Nanobody variants against a Vibrio cholerae cGAMP phosphodiesterase

The target is the HD-GYP domain of 3'3'-cGAMP-specific phosphodiesterase 3 from Vibrio cholerae serotype O1.

Target sequence: DDAYLECIVTAFGKIVDAKSPYTAGHSERVAVYTDLIARQLAISDADRIWLRRAALLHDIGKLGVSNAILDKPGKLDEAEWRAVQAHAAYTEQILYKLSPFKTLARMAGAHHEKLDGTGYPRGVNGDEISLMTRIITTADIFDALSAERPYRAAMPIDKALAIMEENLHTAIDPECFAALKKALNLLPDEYTQLPH

Starting nanobody (both chains are numbered sequentially): EVQLVESGGGVVQPGGSLRLSCAASGFILSTNNDYWYRQAAGIERELIASIKSDGTTDYVDSVKGRFTISRDNSENTMYLQMNSLRAEDTGLYYCASNEKKRQIFNELYVIYWGQGTLVTVSS

Predicted starting complex, target first:
């Protein structure tokens, strides 16, 4: 049932985030940003439930990547970069084997595909990347830039958004980015609860 | 610290020549796609020349045959040789460099800009 699924999704998200000391809360933050974007884009309530689950699980494949690479304080060499890229394919493989999450496998595993076809793991072009995946990609990139990481200091939100703007039409869907910016501007400090 | 610094601008007569330089620090030009833009008063910044990481060059029609973009990898410096200058070439010239950077499992483009160097073509 849905309560059981939510427990499983939450537990897996926490397990993935616990793999590195600097990824605490990543999956939950991505899920929050994903839902904020989806609301601005008028995604149905039913679809938003599954989109949130995909966002919480999108990095489950990181369990197959060495912590020596995940926690590295400097630049990755080519072999390390290829090893990191494997997490996207691992995510798809793991979710494909997990009933009831099989339907999320492609969506979650494609979150590093790029609209210009230069992404991974498959290198598909933009018209093969669903809107749902594009939302997760936008949220993931925003968290990756704005949150503290093992080899990167946190950057100001304005700088993160400027980098994202330079990657519109290549990595980032422009409508998803506009929705993110609008959502961020509509969340003053007194706004205390966000739907899931 | 990442910087691009243009130099070589100045005042020149129509038909004259000028060589602009763009020195990079904090990153490597040769691994990027690099560009020259110009901006005349009241007009949007215009791309005029590019040199890709593989050395491929391209030019806007108005400068083809007159301008040459090049890169000296040992000096980490890009050049724009401008010949047969015209009054309409007057403007502020910027260099830019577009780097593919690996950020937290993402490969993103980051664009670096110079401050600009002024070229004035007048008699």
């Amino acid at each position: 049932d849905d309560a059981y699924l939510e427990c499983i999704v939450t537990a897996f998200g926490k397990i993935v985030d616990a793999k590195s000391p600097y990824t605490a809360g990543h999956s939950e933050r991505v899920a929050v940003y994903t839902d904020l974007i989806a609301r601005q884009l008028a995604i149905s309530d039913a679809d938003r439930i599954w989109l949130r689950r995909a966002a919480l699980l999108h990095d489950i494949g990181k369990l197959g990547v060495s912590n020596a690479i995940l926690d590295k304080p400097g630049k990755l060499d080519e072999a390390e970069w290829r090893a990191v890229q494997a997490h996207a394919a691992y995510t798809e493989q793991i979710l494909y084997k997990l009933s009831p999450f099989k339907t999320l496998a492609r969506m979650a595993g494609a979150h590093h595909e790029k609209l210009d076809g230069t992404g991974y793991p498959r290198g598909v072009n933009g018209d093969e990347i669903s809107l749902m995946t594009r939302i997760i990609t936008t949220a993931d990139i925003f968290d990756a830039l704005s949150a503290e990481r093992p080899y990167r200091a946190a950057m100001p939100i304005d700088k993160a958004l400027a980098i994202m703007e330079e990657n519109l039409h290549t990595a980032i869907d422009p409508e998803c980015f506009a929705a993110l910016k609008k959502a961020l501007n509509l969340l003053p400090d007194e706004y205390t609860q966000l739907p899931h | 610290e990442v910087q691009l610094v243009e130099s070589g601008g100045g005042v020149v007569q129509p038909g004259g020549s000028l060589r602009l330089s763009c020195a990079a620090s904090g990153f490597i030009l040769s691994t990027n796609n690099d560009y020259w833009y110009r901006q005349a008063a009241g007009i949007e910044r215009e791309l005029i020349a590019s040199i890709k990481s593989d050395g491929t060059t391209d030019y806007v029609d108005s400068v083809k045959g007159r301008f040459t973009i090049s890169r000296d990898n040992s000096e980490n410096t890009m050049y724009l040789q401008m010949n047969s200058l015209r009054a309409e070439d007057t403007g502020l010239y910027y260099c830019a460099s577009n780097e593919k950077k690996r950020q937290i499992f993402n490969e993103l483009y980051v664009i670096y800009w110079g401050q600009g160097t002024l070229v004035t073509v007048s008699s």

Every structure here is computed, and each reported effect reflects a prediction model's assessment of the interface, not a measurement.

The first variant is R102F/F105T/L108M, in the nanobody's CDR3 loop. The model cannot reliably place the starting design on the target, so the old residues have no assignable contacts. The variant fares just as poorly in silico. It also lacks a dependable binding mode, which says little about these positions, and the start remains the running best.

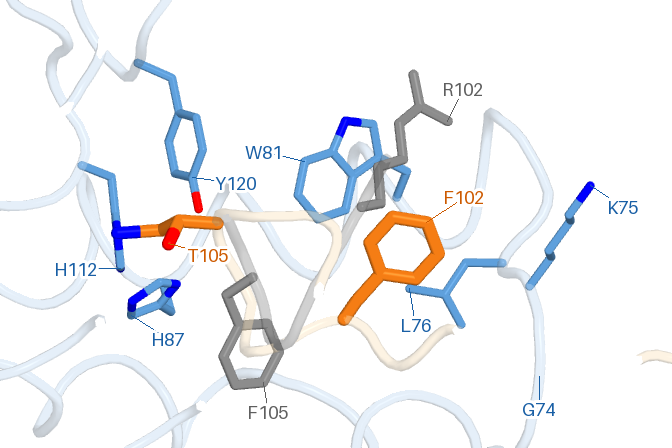
Binder edits F105T and R102F (old side chains gray, new ones orange) with target residues including L76, W81 and H87 (blue). The close-ups each come from a single predicted structure, whose polar contacts are dashed; some don't hold up in repeat predictions, and the text doesn't count them.

N106Y replaces a small CDR3 amide, likewise without assignable contacts, with a phenol ring. The result is a large predicted gain, and this becomes the running best. Y106 lies against target H112, D140 and I141, and hydrogen bonds to D140 and the backbone of target H111. A ring that fills space while satisfying polar partners probably anchors the loop.

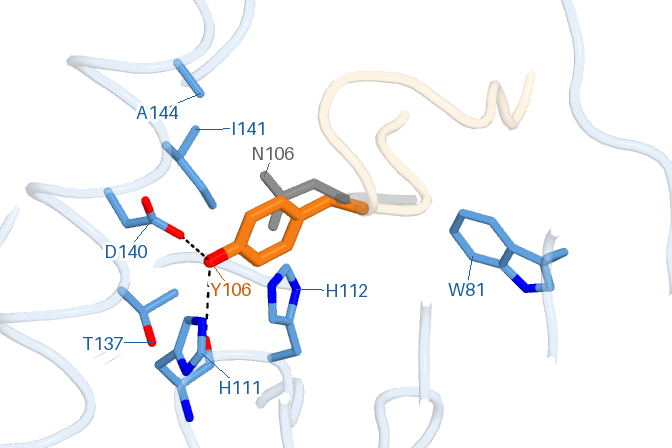
Binder edit N106Y with target H111, H112, D140 and I141.

E107R reverses the charge of the next residue, which rests on target W81 and hydrogen bonds through its backbone to target K114. Predicted affinity decreases sharply, so E107 stays. The model no longer settles on a placement, perhaps because a positive side chain is unwelcome near K114.

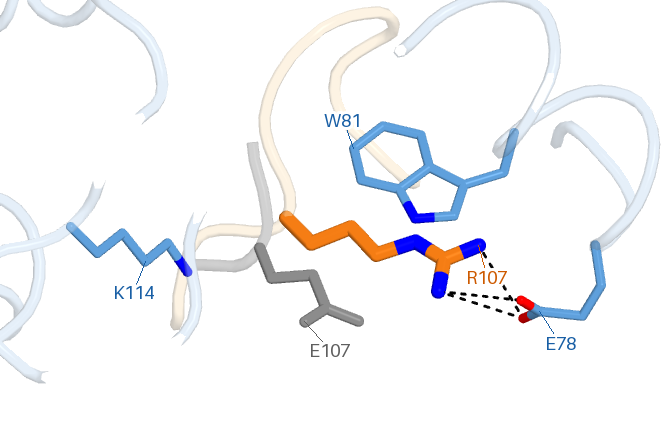
Binder edit E107R with target E78, W81 and K114.

Q103V/I104D/I111T changes three CDR3 residues. Q103 grazes target L145, Y151 and I163; I104 contacts target I141, A144 and L145, with a backbone hydrogen bond to Y151; and I111 leans on target E166. The set is predicted to be neutral and is not kept. V103 fits against A144, L145 and Y151, D104 forms a salt bridge with target R149, and T111 hydrogen bonds to E166. However, D104 also sits near the negative target D140, which may offset those additions.

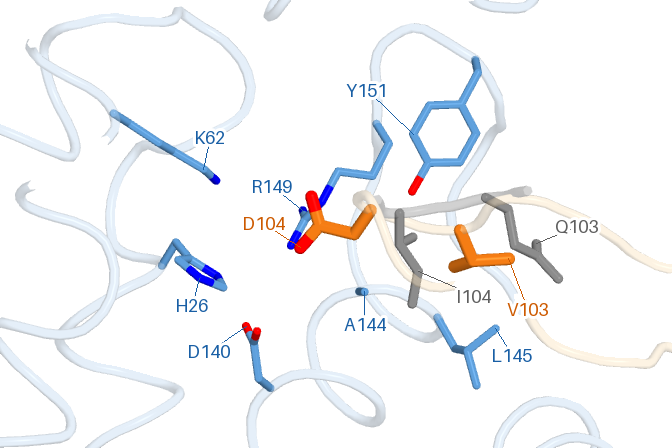
Binder edits I104D and Q103V with target D140, A144, L145 and R149.

I111T alone puts a smaller, polar side chain where isoleucine meets target E166. Predicted affinity is essentially unchanged, and the running best stays. Threonine makes backbone and side-chain hydrogen bonds to E166, but these may only repay the cost of displacing water.

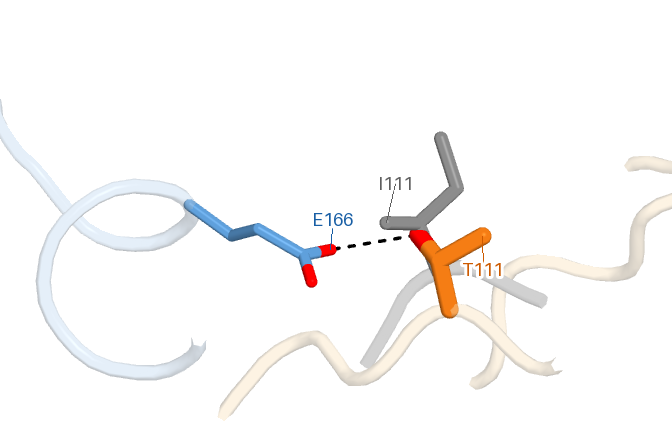
Binder edit I111T with target E166.

I104D alone removes the hydrophobic side chain lying against target I141, A144 and L145. It slightly underperforms in silico and is set aside. Aspartate keeps the A144 contact and pairs with target R149, which apparently does not quite cover the lost packing and the lost backbone hydrogen bond to target Y151.

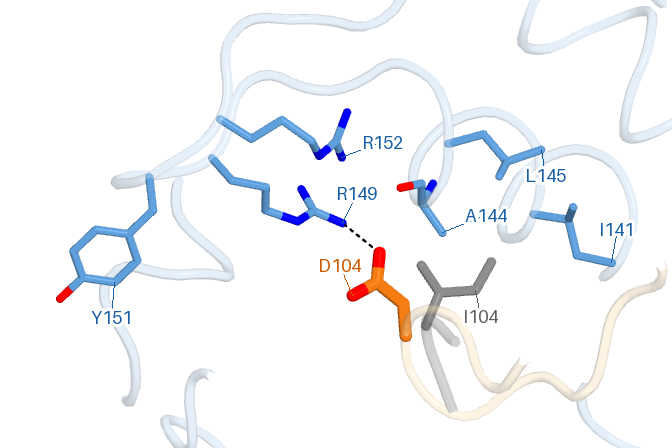
Binder edit I104D with target I141, A144, L145 and R149.

K100L swaps a CDR3 lysine with no persistent target contact for leucine. It is predicted to be harmless, but brings no gain and is not adopted. L100 only brushes target K114, consistent with a position at the margin of the interface.

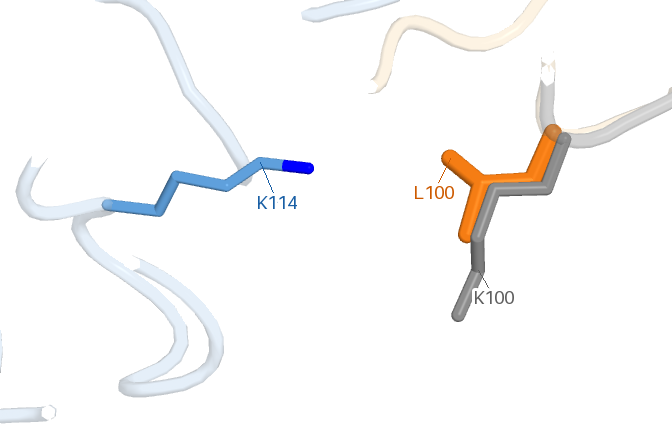
Binder edit K100L with target K114.

Next comes R102G/F105V/Y109N. R102 forms a salt bridge with target E78 and lies on W81. F105 nestles among target K62, L70, L76 and V84, its backbone bonded to target H112 and Y120, while the Y109 backbone bonds to target N167. The predicted loss is large, and the variant is dropped. No reliable placement survives. Shrinking the side chains at 102 and 105 plausibly removes important packing, though no single edit can be blamed.

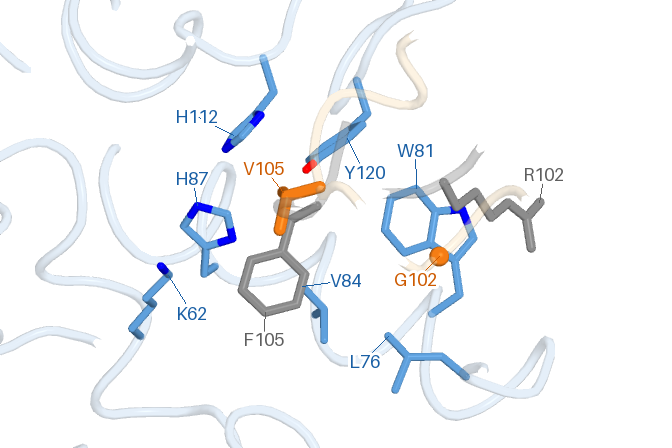
Binder edits F105V and R102G with target K62, L76, W81 and V84.

K100L/I104D/I111T combines three edits already tried singly. K100 has no steady partner, I104 meets target I141, A144 and L145, and I111 meets target E166. The combination slightly outperforms the running best in silico and replaces it. D104 pairs with target R149, T111 hydrogen bonds to E166, and L100 makes no lasting contact. Binder Q103 and L108 now settle against L145. The contacts do not clearly explain why these edits help only together.

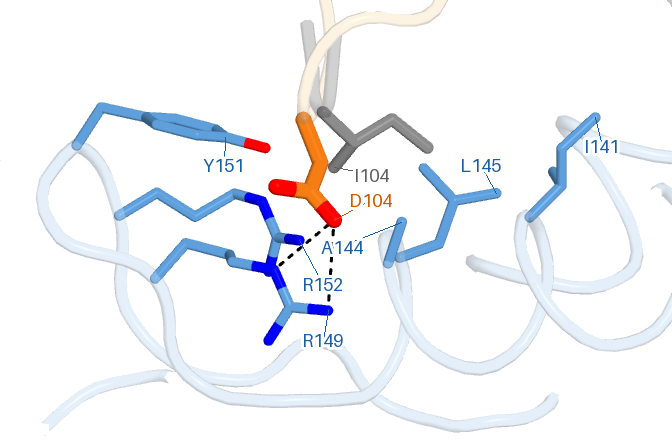
Binder edit I104D with target A144, L145, R149 and Y151.

E107R is tried on this new background, where E107 still meets target W81 and K114. It is predicted to be very harmful and is discarded. R107 forms a salt bridge with target E78, while binder R102 loses both E78 and W81, and the nanobody shifts until its N-terminal region touches target A153. The two arginines may compete for one patch.

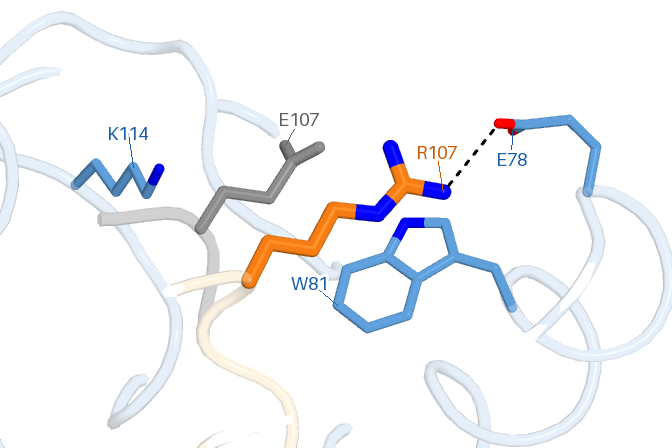
Binder edit E107R with target E78, W81 and K114.

N98K/Q103V alters N98, which skims target E166, and Q103, which rests on target L145. This variant is more likely to bind, by the model, and both edits carry forward. K98 has no stable target contact, whereas V103 touches both target A144 and L145. Valine plausibly suits that nonpolar helix surface, although its effect cannot be separated from that of N98K, and its earlier combination was neutral.

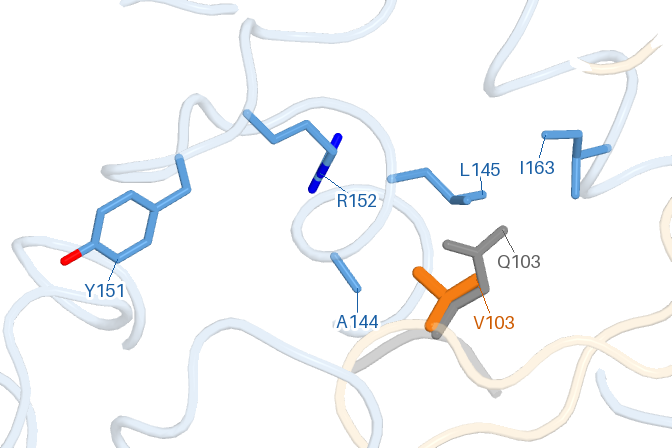
Binder edit Q103V with target A144, L145 and Y151.

K52L/F105H/E107R includes a CDR2 lysine with no regular target partner. F105 sits among target K62, L70, V84 and H87, and E107 meets target W81 and K114. Predicted affinity decreases, so the running best stands. L52 remains unengaged, and H105 keeps the ring's contacts while adding a hydrogen bond to K62. R107 again takes target E78 from binder R102. Given its solo results, E107R is the likeliest cause, though it is not isolated here.

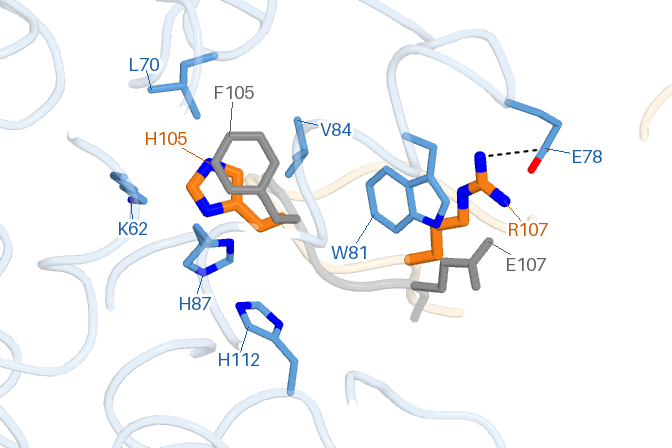
Binder edits F105H and E107R with target K62, L70, E78 and W81.

F105Y/Y109S/V110R edits the same phenylalanine, along with Y109, whose backbone bonds to target N167, and V110, which lies against target I163. The variant underperforms badly in silico and is not kept. Y105 additionally reaches target L76 and W81, S109 adds a hydrogen bond to N167, and R110 trades I163 for a salt bridge with target E166. These contacts look reasonable and do not explain so large a loss.

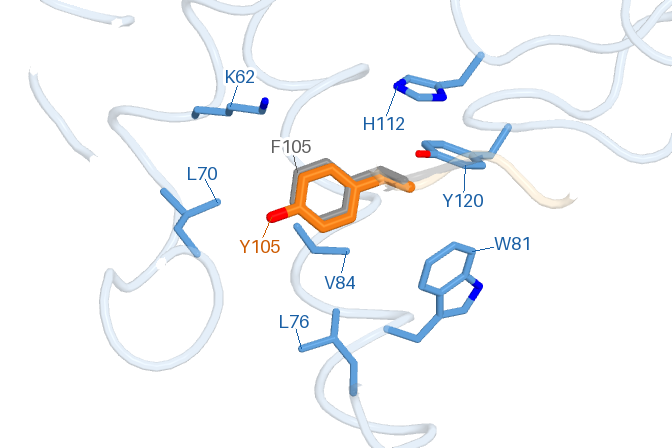
Binder edit F105Y with target K62, L70, L76 and W81.

R102L/F105P/E107R replaces the arginine paired with target E78, the phenylalanine whose backbone bonds to target H112 and Y120, and the glutamate on target W81. A large predicted loss follows, leaving the running best in place. The model finds no consistent binding mode. Proline lacks both an aromatic ring and a backbone NH, which could matter, but E107R alone has already produced losses this large.

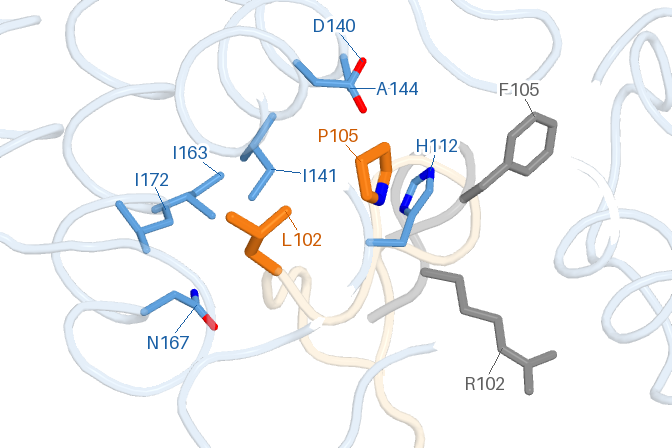
Binder edits F105P and R102L with target H112, D140, I141 and A144.

In R102H/D104E/Y106H, the edited residues are the salt-bridge partners of target E78 and R149 and the tyrosine bonded to target H111 and D140. Predicted affinity holds about level, and the edits are not adopted. H102 keeps target W81 without the salt bridge, E104 retains R149 and hydrogen bonds to target Y151, and H106 preserves the ring packing while bonding to target H112 and D140. Each replacement seems to keep enough of its predecessor's chemistry, though opposing effects could cancel.

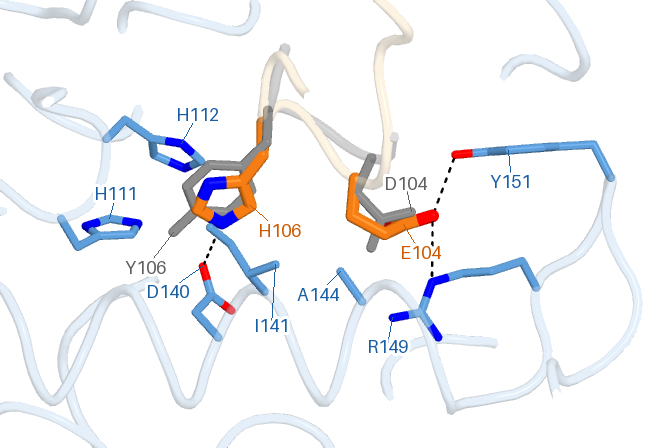
Binder edits Y106H and D104E with target H112, D140, R149 and Y151.

L100D/R102F/D104Q changes a leucine just within reach of target K114 and the two residues paired with target E78 and R149. By the model, it is far less likely to bind, and it is dropped. The nanobody moves: D100 makes a backbone hydrogen bond with target K75, F102 keeps only W81, and Q104 bonds to target K62. Losing both salt bridges together may unseat the loop, though L100D could also contribute.

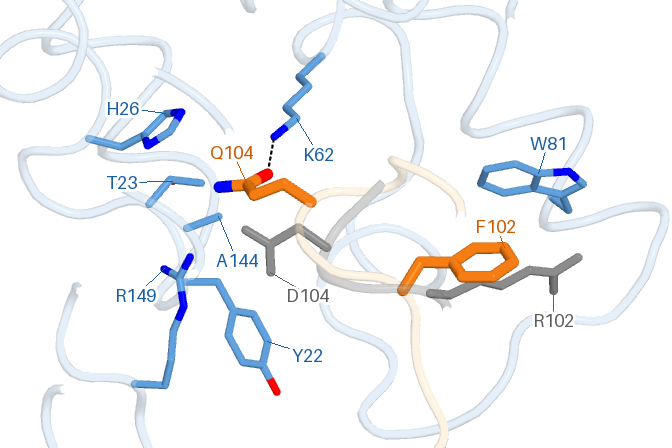
Binder edits D104Q and R102F with target K62, W81, A144 and R149.

The overall best design is N98K/K100L/Q103V/I104D/N106Y/I111T. It far outperforms the start in silico, with a moderately confident predicted interface.

Its sequence: EVQLVESGGGVVQPGGSLRLSCAASGFILSTNNDYWYRQAAGIERELIASIKSDGTTDYVDSVKGRFTISRDNSENTMYLQMNSLRAEDTGLYYCASKELKRVDFYELYVTYWGQGTLVTVSS

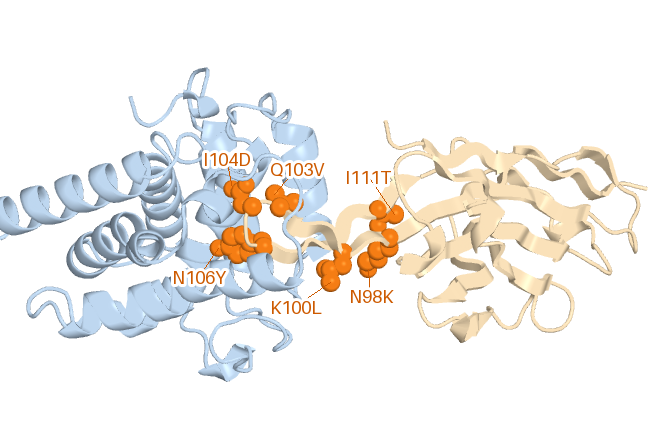
The final complex, with the target pale blue, the binder pale orange and side chains that differ from the start as orange spheres.

For this target, the predictions favor an interface carried by CDR3 positions 102 to 111. The clearest preference is a hydrogen-bonding ring at 106, against target H112, D140 and I141: tyrosine gives the large gain, and histidine is tolerated in combination. Beside it, they favor phenylalanine at 105 among target K62, L70, V84 and H87, although that position was never edited alone. The best design flanks these rings with a large residue at 102 on target W81 and E78, a small hydrophobe at 103 on target A144 and L145, and an acid at 104 facing target R149, which brings no gain by itself. Further along, binder L108 and V110 cover target I141, L145 and I163, while binder Y109 and T111 hydrogen bond to target N167 and E166.

The predictions argue against arginine at 107, and against combinations that shrink both 102 and 105 or remove both salt bridges. An added hydrogen bond or salt bridge is not enough on its own to expect a gain.